# Fitting a minibinder to an oily patch with a charged rim

The site on this bacterial response regulator posed two chemical problems at once. Its leucines, methionines and valines formed an oily patch, while glutamates, aspartates and lysines lay close by. A binder had to cover the first without stranding the second away from water or a partner.

The target sequence was: MEKTRIMIVEDESKLIMLMEEVLSDVGYYICKSVTSGEEAIKSVEQEKPDIILMDIDLNGKMDGIEAAREIRSRFSIPIIFLTGHKDKETKERAKFVEPSGYFIKPVEFEDLKLKIDNILLSIKKR

The starting design, a helical minibinder of 94 residues, was: SLEELFKEAKELFNKIAGKLSSSNQLFLQWFIYFLKKRKGGKYDEEKYEKVQKVFKEEMKKQLEKNPGDEEFKKNVKKMVEVVDKIFEELKKLQ

Folding the sequences together gives this model.
């Protein structure tokens, strides 16, 4: 049985390290972790993740919504946003990407896990 | 007891979270979850040491960033103490 392939897009390296440990412990496979939107776009084709965990606030020239839009234009991979932004404008911008999930940090791990599993079940059902 | 230590860590997280960035809030919340999940599991010393080092480095940075906030500093120092005790107890379960 193939493990779910997750790509993490987060600019805080210590958070990446911990997310990798926690997610791997429950049976997911972290195929790639990147710190910028540009690298996320570049990596998706090669890594072929089943789902992307995308921070909106990324260092560099593009934010996570811009990166997600570019990825969506070429691939149908589910994207879950993880963000510190609570404002309505950011959420409205994110809606146009049609994300599979949108969480404000901090999010309980079990809540994120449930969302991931439900997304994957919904894909399998179709 | 280990259960009391986790309860104390969660209470301390709630007391300090408001001064943390959203990424650091997520880090600390999942860090406590990670340790709690390991209570009944196999202890991986190399993994635990890596995660503990990162936690301590972050707590040190938080103390340096908030030099005038005595209540925050007290709670961060207590969190480090509680976490150290948790690691000690988890090692004993091996």
């Amino acid at each position: 049985m193939e493990k779910t392939r997750i790509m993490i897009v987060e600019d805080e390296s210590k958070l990446i390290m911990l997310m990798e440990e926690v997610l791997s412990d429950v049976g997911y496979y972290i195929c790639k972790s990147v710190t910028s939107g540009e690298e996320a776009i570049k990596s998706v084709e090669q890594e072929k993740p089943d789902i992307i965990l995308m921070d909106i606030d990324l260092n560099g020239k593009m934010d996570g919504i811009e990166a997600a839009r570019e990825i969506r234009s070429r691939f149908s991979i589910p994207i879950i946003f993880l963000t510190g932004h609570k404002d309505k404008e950011t959420k409205e911008r994110a809606k146009f990407v049609e994300p599979s999930g949108y969480f404000i940090k901090p999010v309980e791990f079990e809540d994120l896990k449930l969302k991931i599993d439900n997304i994957l079940l919904s894909i399998k059902k179709r | 007891s280990l259960e009391e230590l986790f309860k104390e860590a969660k209470e301390l997280f709630n007391k300090i979270a408001g001064k943390l960035s959203s990424s650091n809030q997520l880090f600390l919340q999942w860090f406590i979850y990670f340790l709690k999940k390991r209570k009944g599991g196999k202890y991986d010393e190399e993994k635990y040491e890596k995660v503990q080092k990162v936690f301590k480095e972050e707590m040190k940075k938080q103390l340096e960033k908030n030099p005038g906030d005595e209540e925050f500093k007290k709670n961060v120092k207590k969190m480090v103490e509680v976490v150290d005790k948790i690691f000690e107890e988890l090692k004993k379960l091996q």

All structures, and all verdicts on whether binding rose, fell or held, came from computation rather than measurement. Each step applied several substitutions together to the current lead, the best design up to that point, and was compared with it. Substitutions always refer to the binder.

## S23→V/Q29→W/K37→M

The first step put hydrophobic residues at three polar positions in the binder's second helix. S23 had hydrogen-bonded to target K105, Q29 had touched target P106 and hydrogen-bonded to E108, and K37 had no steady partner.

Predicted affinity was lower, and the starting design stayed. W29 kept the glutamine's contacts, while V23 lay against target E12 and M37 against target D25. Losing the bond to K105 and setting oily groups beside carboxylates may both have been costly.

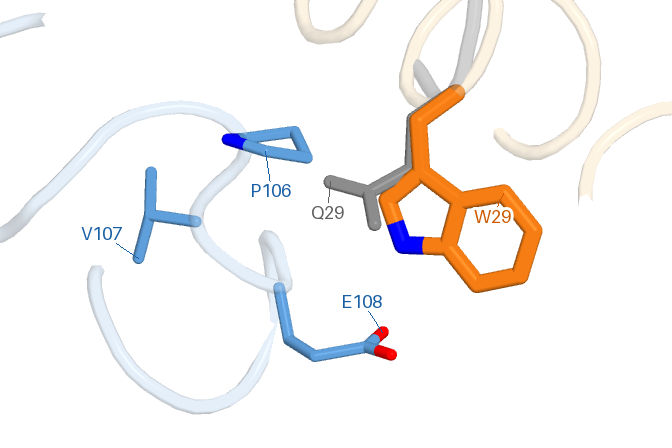
Q29→W beside target P106, V107 and E108, with the old side chain in gray, the new one in orange and target residues in blue. Each close-up shows one of several predicted models, with close polar atoms joined by dashes; only those that persist from model to model count as bonds in the text.

## Q25→L/Q29→E/K37→L

Here two leucines and a glutamate went in. Both binder glutamines had rested on target P106, with Q29 also bonding to E108, while binder K37 had been free.

The modelled interaction got weaker, so the set was dropped. L25 still met target P106, and L37 only grazed the target. E29, however, placed a negative charge near target E108. Repulsion could have contributed, though its share could not be separated from that of the leucines.

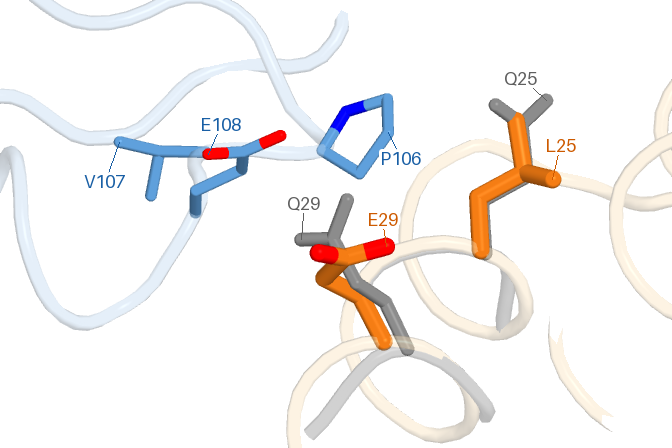
Q29→E and Q25→L with target P106, V107 and E108.

## L26→G/F31→L/Y33→Q

This step shrank three side chains. Binder L26 had nestled among target L15, K105, P106 and V107, and F31 had brushed target L18. Y33 had covered target V22, F109 and E110, hydrogen-bonding to the last.

The variant was expected to be a far weaker binder and was discarded. G26 hardly reached the target, Q33 lost E110, and L31 remained marginal. Binder S22, S23 and Q25 also lost their hold on target K105 and P106. The likely cause was lost packing, perhaps compounded by glycine's tendency to loosen a helix.

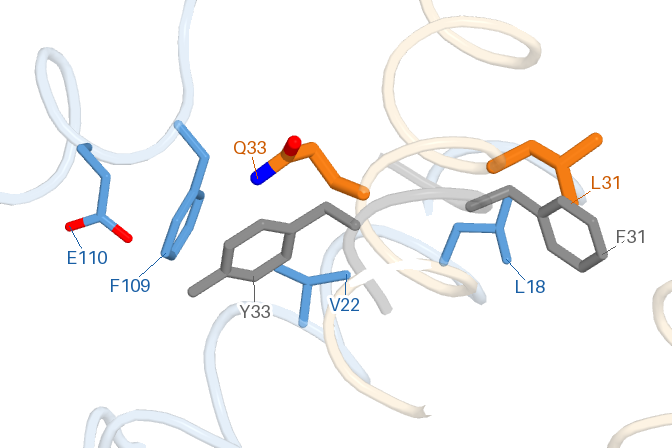
Y33→Q and F31→L with target L18, V22, F109 and E110.

## K10→E/L26→M/R38→Q

Next, methionine replaced the leucine that lay between target L15 and the K105–V107 loop. Binder K10, with no steady contact, became glutamate, and R38, salt-bridged to target D25, became glutamine.

These substitutions were predicted to stabilize the complex, and all three entered the current lead. M26 kept the leucine's partners and also reached target M19, while binder S23 gained a hydrogen bond to target E10. Neither of the other new residues held a steady contact. That made methionine's longer, flexible chain the most plausible explanation, although it was not tested alone.

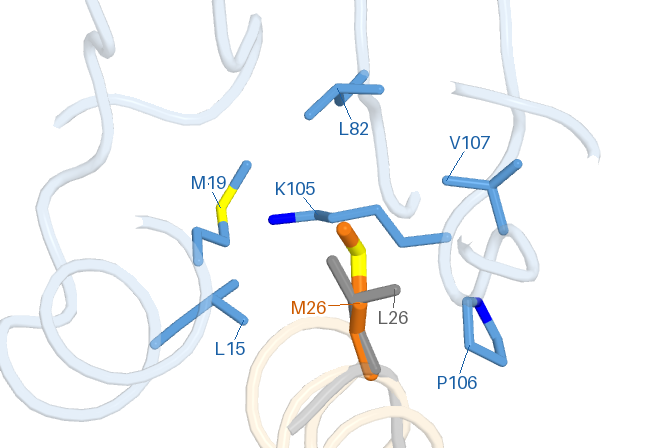
L26→M among target L15, M19, L82, K105, P106 and V107.

## M26→R/Y33→F/E58→R

Arginine then replaced both M26, in its largely oily niche, and E58, which had formed a salt bridge with target K14. Y33 gave up the hydroxyl suited to bonding with target E110.

Predicted affinity was far lower, and the current lead stood. The binder shifted on the target, with R26 pairing with target E10, D11 and D55, and R58 with target E12. F33 made no hydrogen bond. New salt bridges apparently could not repay the loss of methionine's packing and the original polar contacts.

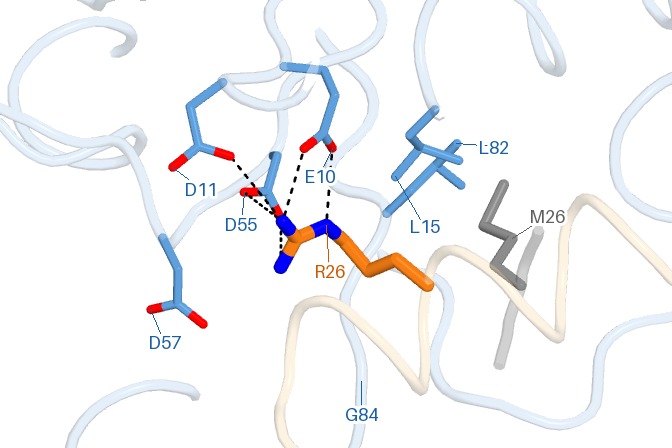
M26→R with target E10, D11, L15 and D55.

## S23→N/F34→W/E58→H

Before this step, binder S23 had hydrogen-bonded to target E10 and K105, F34 had leaned on target L18 and V22, and E58 had paired with target K14.

With asparagine, tryptophan and histidine in their places, the modelled interaction was about as strong, and nothing was kept. N23 added a hydrogen bond to target E12 and W34 one to target D25, but H58 gave up the salt bridge. Gains and losses may have cancelled.

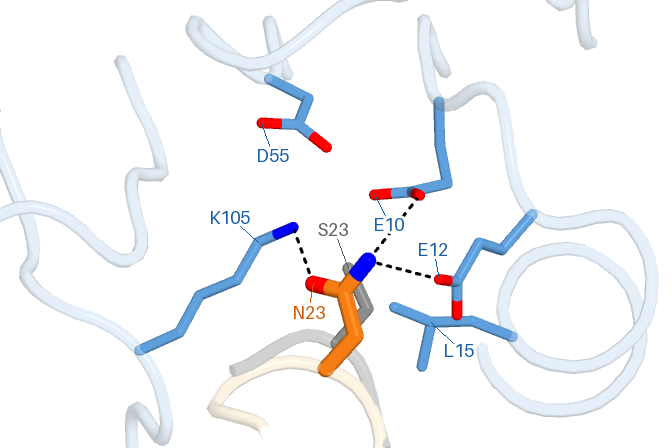
S23→N with target E10, E12, L15, D55 and K105.

## F27→W/K47→R/V54→I

Each residue here gave way to a larger relative. Binder F27 had contacted target K14, L15 and L18, K47 had paired with target D25, and V54 had touched target K14 and M17.

Predicted affinity was essentially unchanged, as was the current lead. W27 and I54 met the same partners as before. R47 added a salt bridge to target E21 just as binder K50 lost its own, so the extra bulk seemed to buy little.

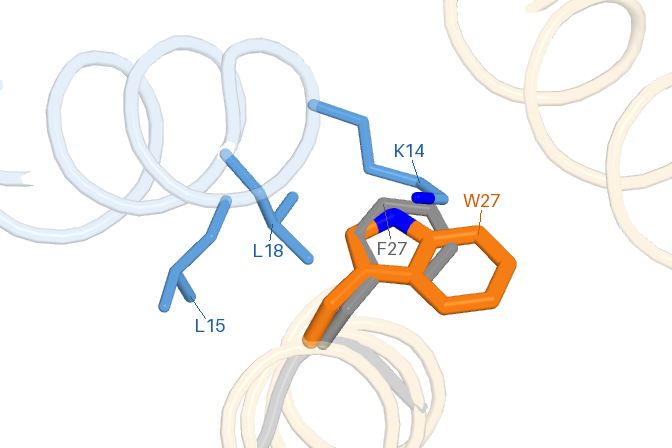
F27→W against target K14, L15 and L18.

## F34→L/K47→E/E58→D

This step trimmed binder F34, which had covered target L18 and V22, and reversed the charge of K47, the partner of target D25. It also shortened E58, the partner of target K14.

The variant was expected to bind about equally well and was not adopted. L34 held only target V22, and D58 kept its salt bridge. E47 sat near the like charge of target E21, but binder K37 took over D25, which may have cushioned the reversal.

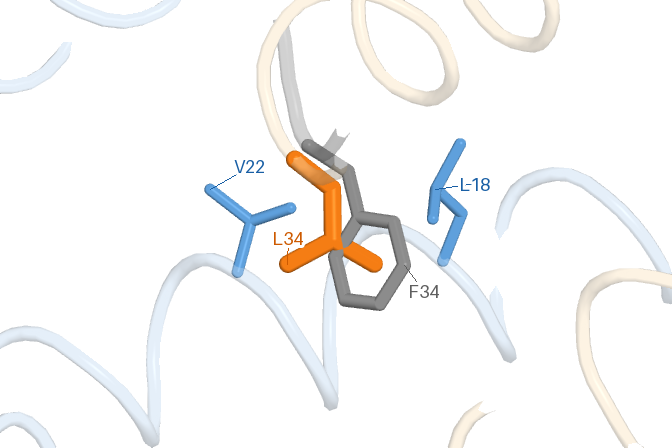
F34→L with target L18 and V22.

## M26→F/W30→D/E58→D

The same shortening opposite target K14 now came with phenylalanine for M26, beside the target loop, and aspartate for W30. That tryptophan had spanned target L18, M19, V22, F109 and L112 and hydrogen-bonded to the backbone of V107.

The set was predicted to destabilize the complex severely and was dropped. D30 made only glancing contacts, and F26 lost target M19, P106 and V107. Since D58 had just been tolerated, suspicion fell on the other two, especially the small acid left facing an oily surface.

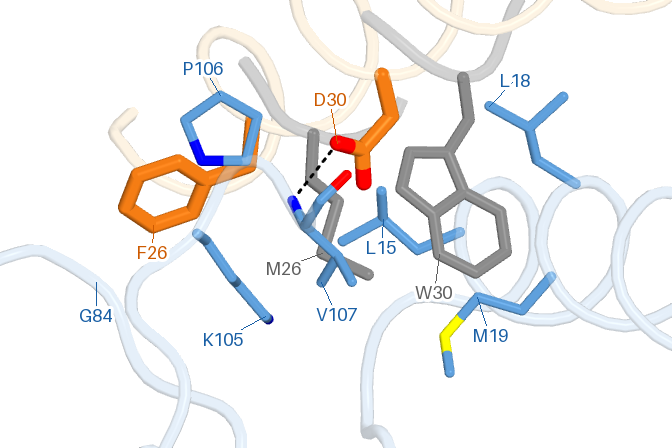
W30→D and M26→F with target L15, L18, M19, G84 and the K105–V107 loop.

## N24→V/M26→L/F27→P

Position 26, next to target L15, M19 and the loop, returned to leucine. Valine replaced N24, which had hydrogen-bonded to target K14, and proline replaced F27, which had lain over target K14, L15 and L18.

The modelled interaction weakened, leaving the current lead in place. All three new residues found hydrophobic contacts, but binder Q29 lost target E108 and W30 lost target L18. Proline cannot donate a backbone hydrogen bond, so it may have distorted this helix.

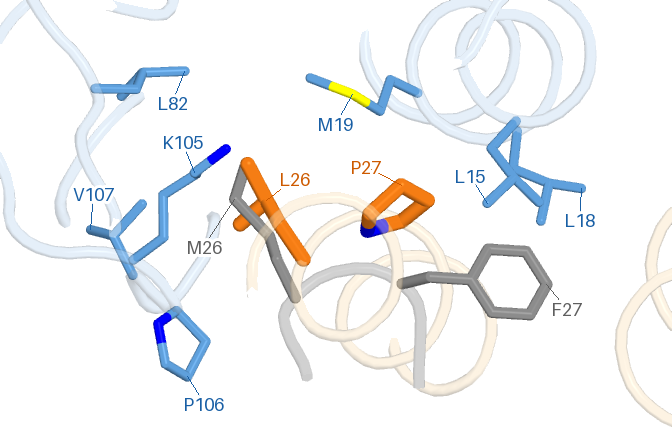
M26→L and F27→P with target L15, L18, M19, L82 and the K105–V107 loop.

## Q25→L/M26→W/F31→V

Tryptophan now took methionine's place between target L15, M19 and the loop. Binder Q25, on target P106, became leucine, and F31, at the edge of target L18, became valine.

This design was expected to be a much weaker binder and was set aside. Yet W26 kept methionine's partners, reached target L82 and bonded to the backbone of V107. The contacts did not readily explain so large a drop, although binder S23 losing target E10 and E12 hinted at crowding.

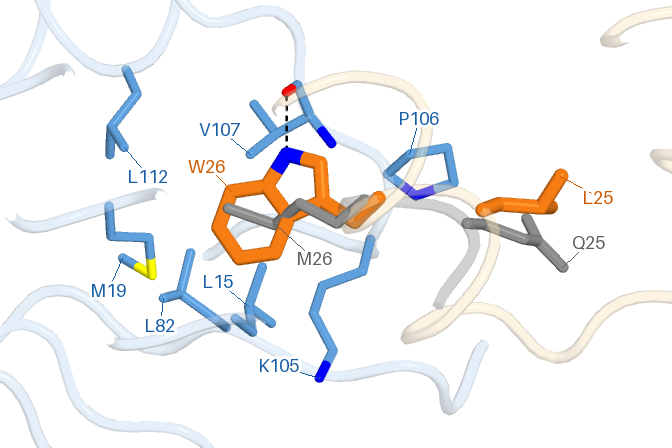
M26→W and Q25→L with target L15, M19, L82, L112 and the K105–V107 loop.

## S23→N/G41→K/K61→E

Asparagine again replaced the serine that had bonded to target E10 and K105. With it came lysine for G41, in a binder loop, and glutamate for K61, in the third helix. Neither old residue had a steady partner in the current lead.

The modelled interaction got stronger, and this variant became the current lead. N23 hydrogen-bonded to target E12 and K105 and touched L15. K41 formed a salt bridge with target D25, and E61 another with target K14. Because N23 had earlier appeared in a neutral set, the new charge pairs were attractive explanations, but none of the three was isolated.

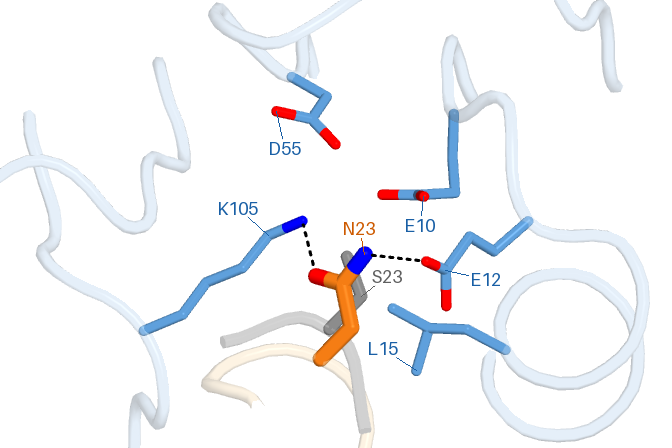
S23→N beside target E10, E12, L15, D55 and K105.

## W30→V/Y33→N/K50→G

Three long side chains were cut back. Binder W30 had stretched across the oily patch to target V107, Y33 had covered target V22, F109 and E110, and K50 had touched target M17 and paired with E21.

Predicted affinity fell steeply, and the variant was rejected. V30 retained target L18, M19 and V22 but missed F109, L112 and the backbone bond. N33 scarcely made contact, and G50 had no steady partner. Hydrophobic character at position 30 seemed insufficient without reach, though the other losses probably mattered too.

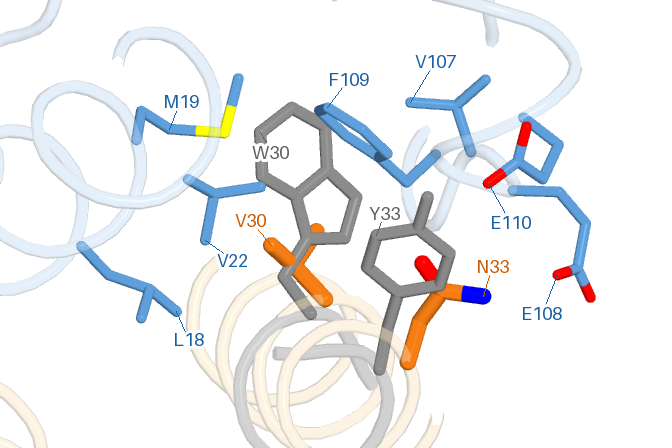
W30→V and Y33→N with target L18, M19, V22, V107, F109 and E110.

## Q29→E/K37→R/V54→L

Glutamate was tried again at binder Q29, by now bonded to the backbone of target E108. Arginine replaced K37, which had skimmed target D25 and E110, and leucine replaced V54, a neighbor of target K14 and M17.

The complex was predicted to be about as stable, so the current lead remained. E29 traded target E108 for P106, R37 gripped target D25 and touched V26, and L54 kept only M17. Glutamate at 29 was thus tolerable in this setting, possibly with help from the arginine.

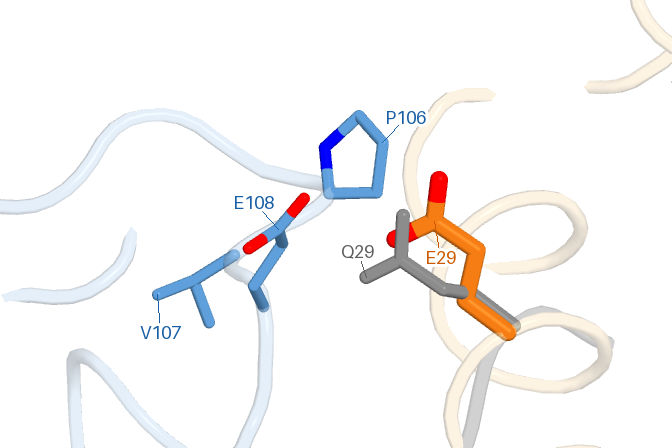
Q29→E with target P106, V107 and E108.

## Q29→A/K47→R/V54→A

Alanines replaced binder Q29, at target E108, and V54, at target K14 and M17. K47, paired with target D25, became arginine.

Predicted affinity held roughly level, and the set was not carried forward. A29 had no lasting contact, A54 kept target K14, and R47 engaged both target E21 and D25. Unless arginine masked a loss, the side chains at 29 and 54 probably contributed little.

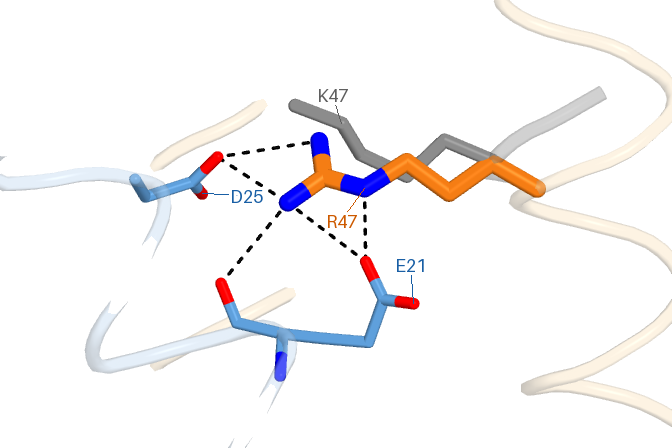
K47→R with target E21 and D25.

## Q29→I/Y33→W/K47→H

These substitutions involved three partners of target acids. Binder Q29 had bonded to the backbone of E108, Y33 to E110 while covering V22 and F109, and K47 to D25.

The modelled interaction stayed much the same, and the current lead was retained. I29 rested on target P106, and H47 hydrogen-bonded to target E21. W33 preserved tyrosine's contacts, including the hydrogen bond, and added target V26. This suggested that position 33 suited an aromatic ring carrying a donor.

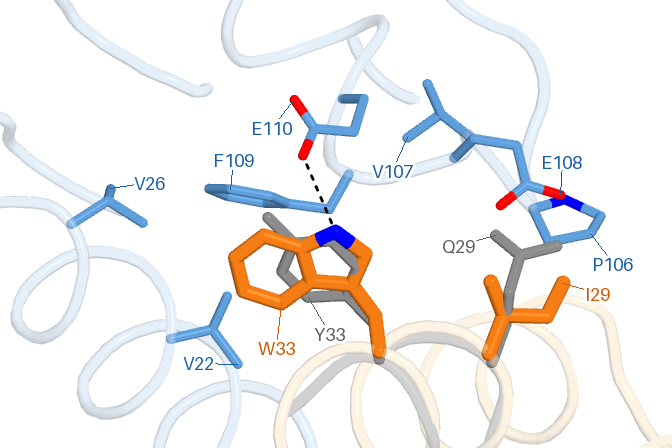
Y33→W and Q29→I with target V22, V26, P106, E108, F109 and E110.

## M26→G/K41→A/E58→S

This step removed the side chain of binder M26, which had contacted target M19 and the K105–V107 loop. It also shortened K41, paired with target D25, and E58, lying against target K14.

The result was expected to be a weaker binder and was not kept. G26 merely brushed target P106, S58 hardly reached K14, and A41 lost the salt bridge. An emptied niche and a missing charge pair were both plausible causes.

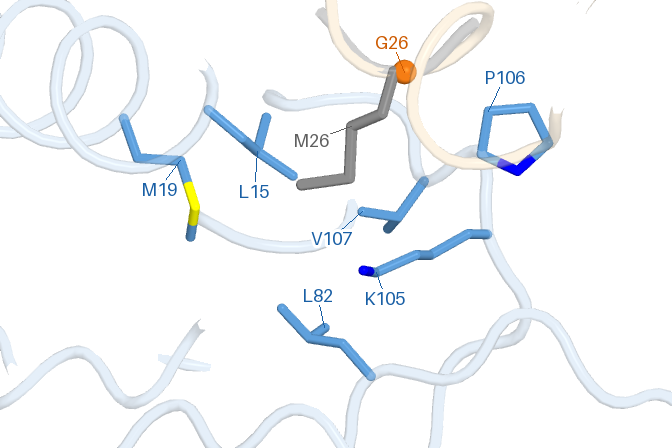
M26→G among target L15, M19, L82, K105, P106 and V107.

## M26→S/Y33→R/Q38→G

Serine replaced the methionine beside target M19 and the loop, and arginine replaced the tyrosine over target V22, F109 and E110. Binder Q38, hydrogen-bonded to target D25, became glycine.

The combination was predicted to destabilize the complex greatly and was discarded. S26 touched only target L15 and P106, and G38 lost its partner. R33 formed a salt bridge with target E110 but left V22. Once more, a charge pair appeared unable to make up for lost hydrophobic packing.

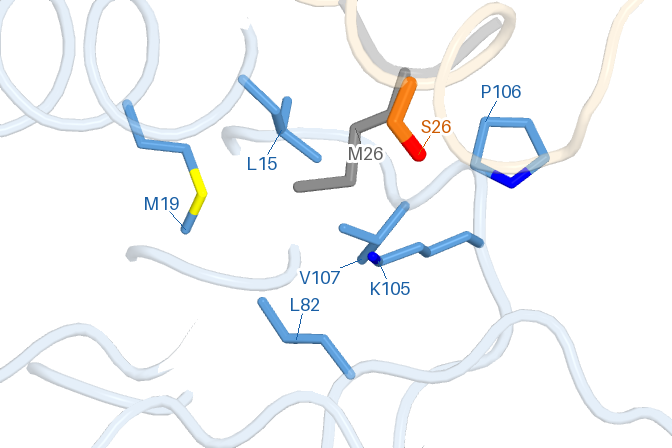
M26→S with target L15, M19, L82, K105, P106 and V107.

## V51→P/V54→R/E57→D

Proline, arginine and aspartate went into the binder's third helix. V51 had rested against target E21, V54 against target K14 and M17, and E57 had just reached K14.

Predicted affinity was lower, so the current lead stood. P51 only grazed target M17, R54 kept valine's partners, and D57 had no steady contact. Proline may have bent the helix, and arginine beside target K14 may have added repulsion.

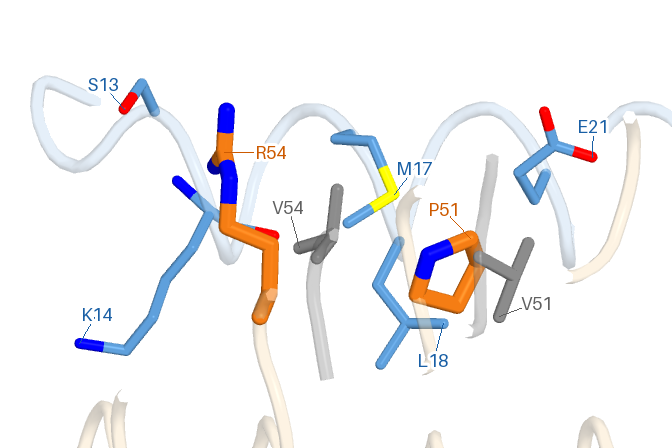
V54→R and V51→P with target S13, K14, M17, L18 and E21.

## K10→E/S23→N/L26→M/R38→Q/G41→K/K61→E

The best design overall combined the substitutions of the fourth and twelfth steps. Its predicted affinity was higher than that of the starting design, and its interface was modelled with confidence.

Its sequence was: SLEELFKEAEELFNKIAGKLSSNNQMFLQWFIYFLKKQKGKKYDEEKYEKVQKVFKEEMKEQLEKNPGDEEFKKNVKKMVEVVDKIFEELKKLQ

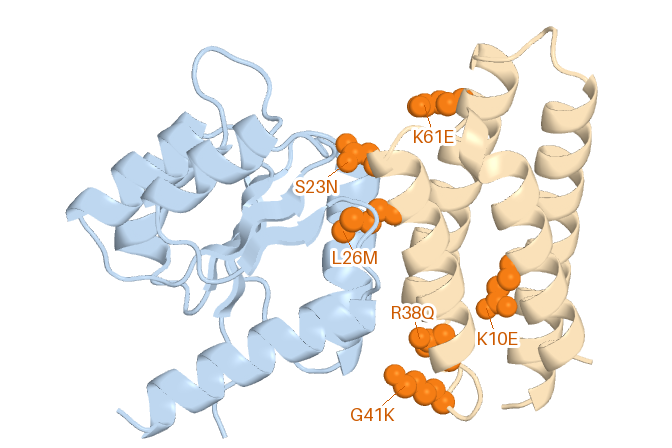
The whole final complex, with the target in pale blue, the binder in pale orange and side chains that differ from the start as orange spheres.

So what did this target want? The predictions favored an interface carried by binder positions 26, 30 and 33, with the caution that substitutions always came in groups. Position 26 did best with flexible methionine, between target M19 and the K105–V107 loop. Position 30 favored tryptophan, spanning the oily patch and bonding to the target backbone. Position 33 accepted tyrosine or tryptophan, each able to cover target V22 and F109 while bonding to E110. Binder F27 extended this surface over target L15 and L18.

Around that center, the predictions favored complementary polar groups: a hydrogen-bonding residue at 23, positive charges facing target E21 and D25, and a negative charge facing target K14. Binder positions 29, 34, 47 and 54 tolerated some variety. The features to avoid, judging from the sets predicted to bind less well, were tiny, polar, charged or aromatic residues at 26, small residues at 30, loss of the ring or its donor at 33, and proline within the contacting helices.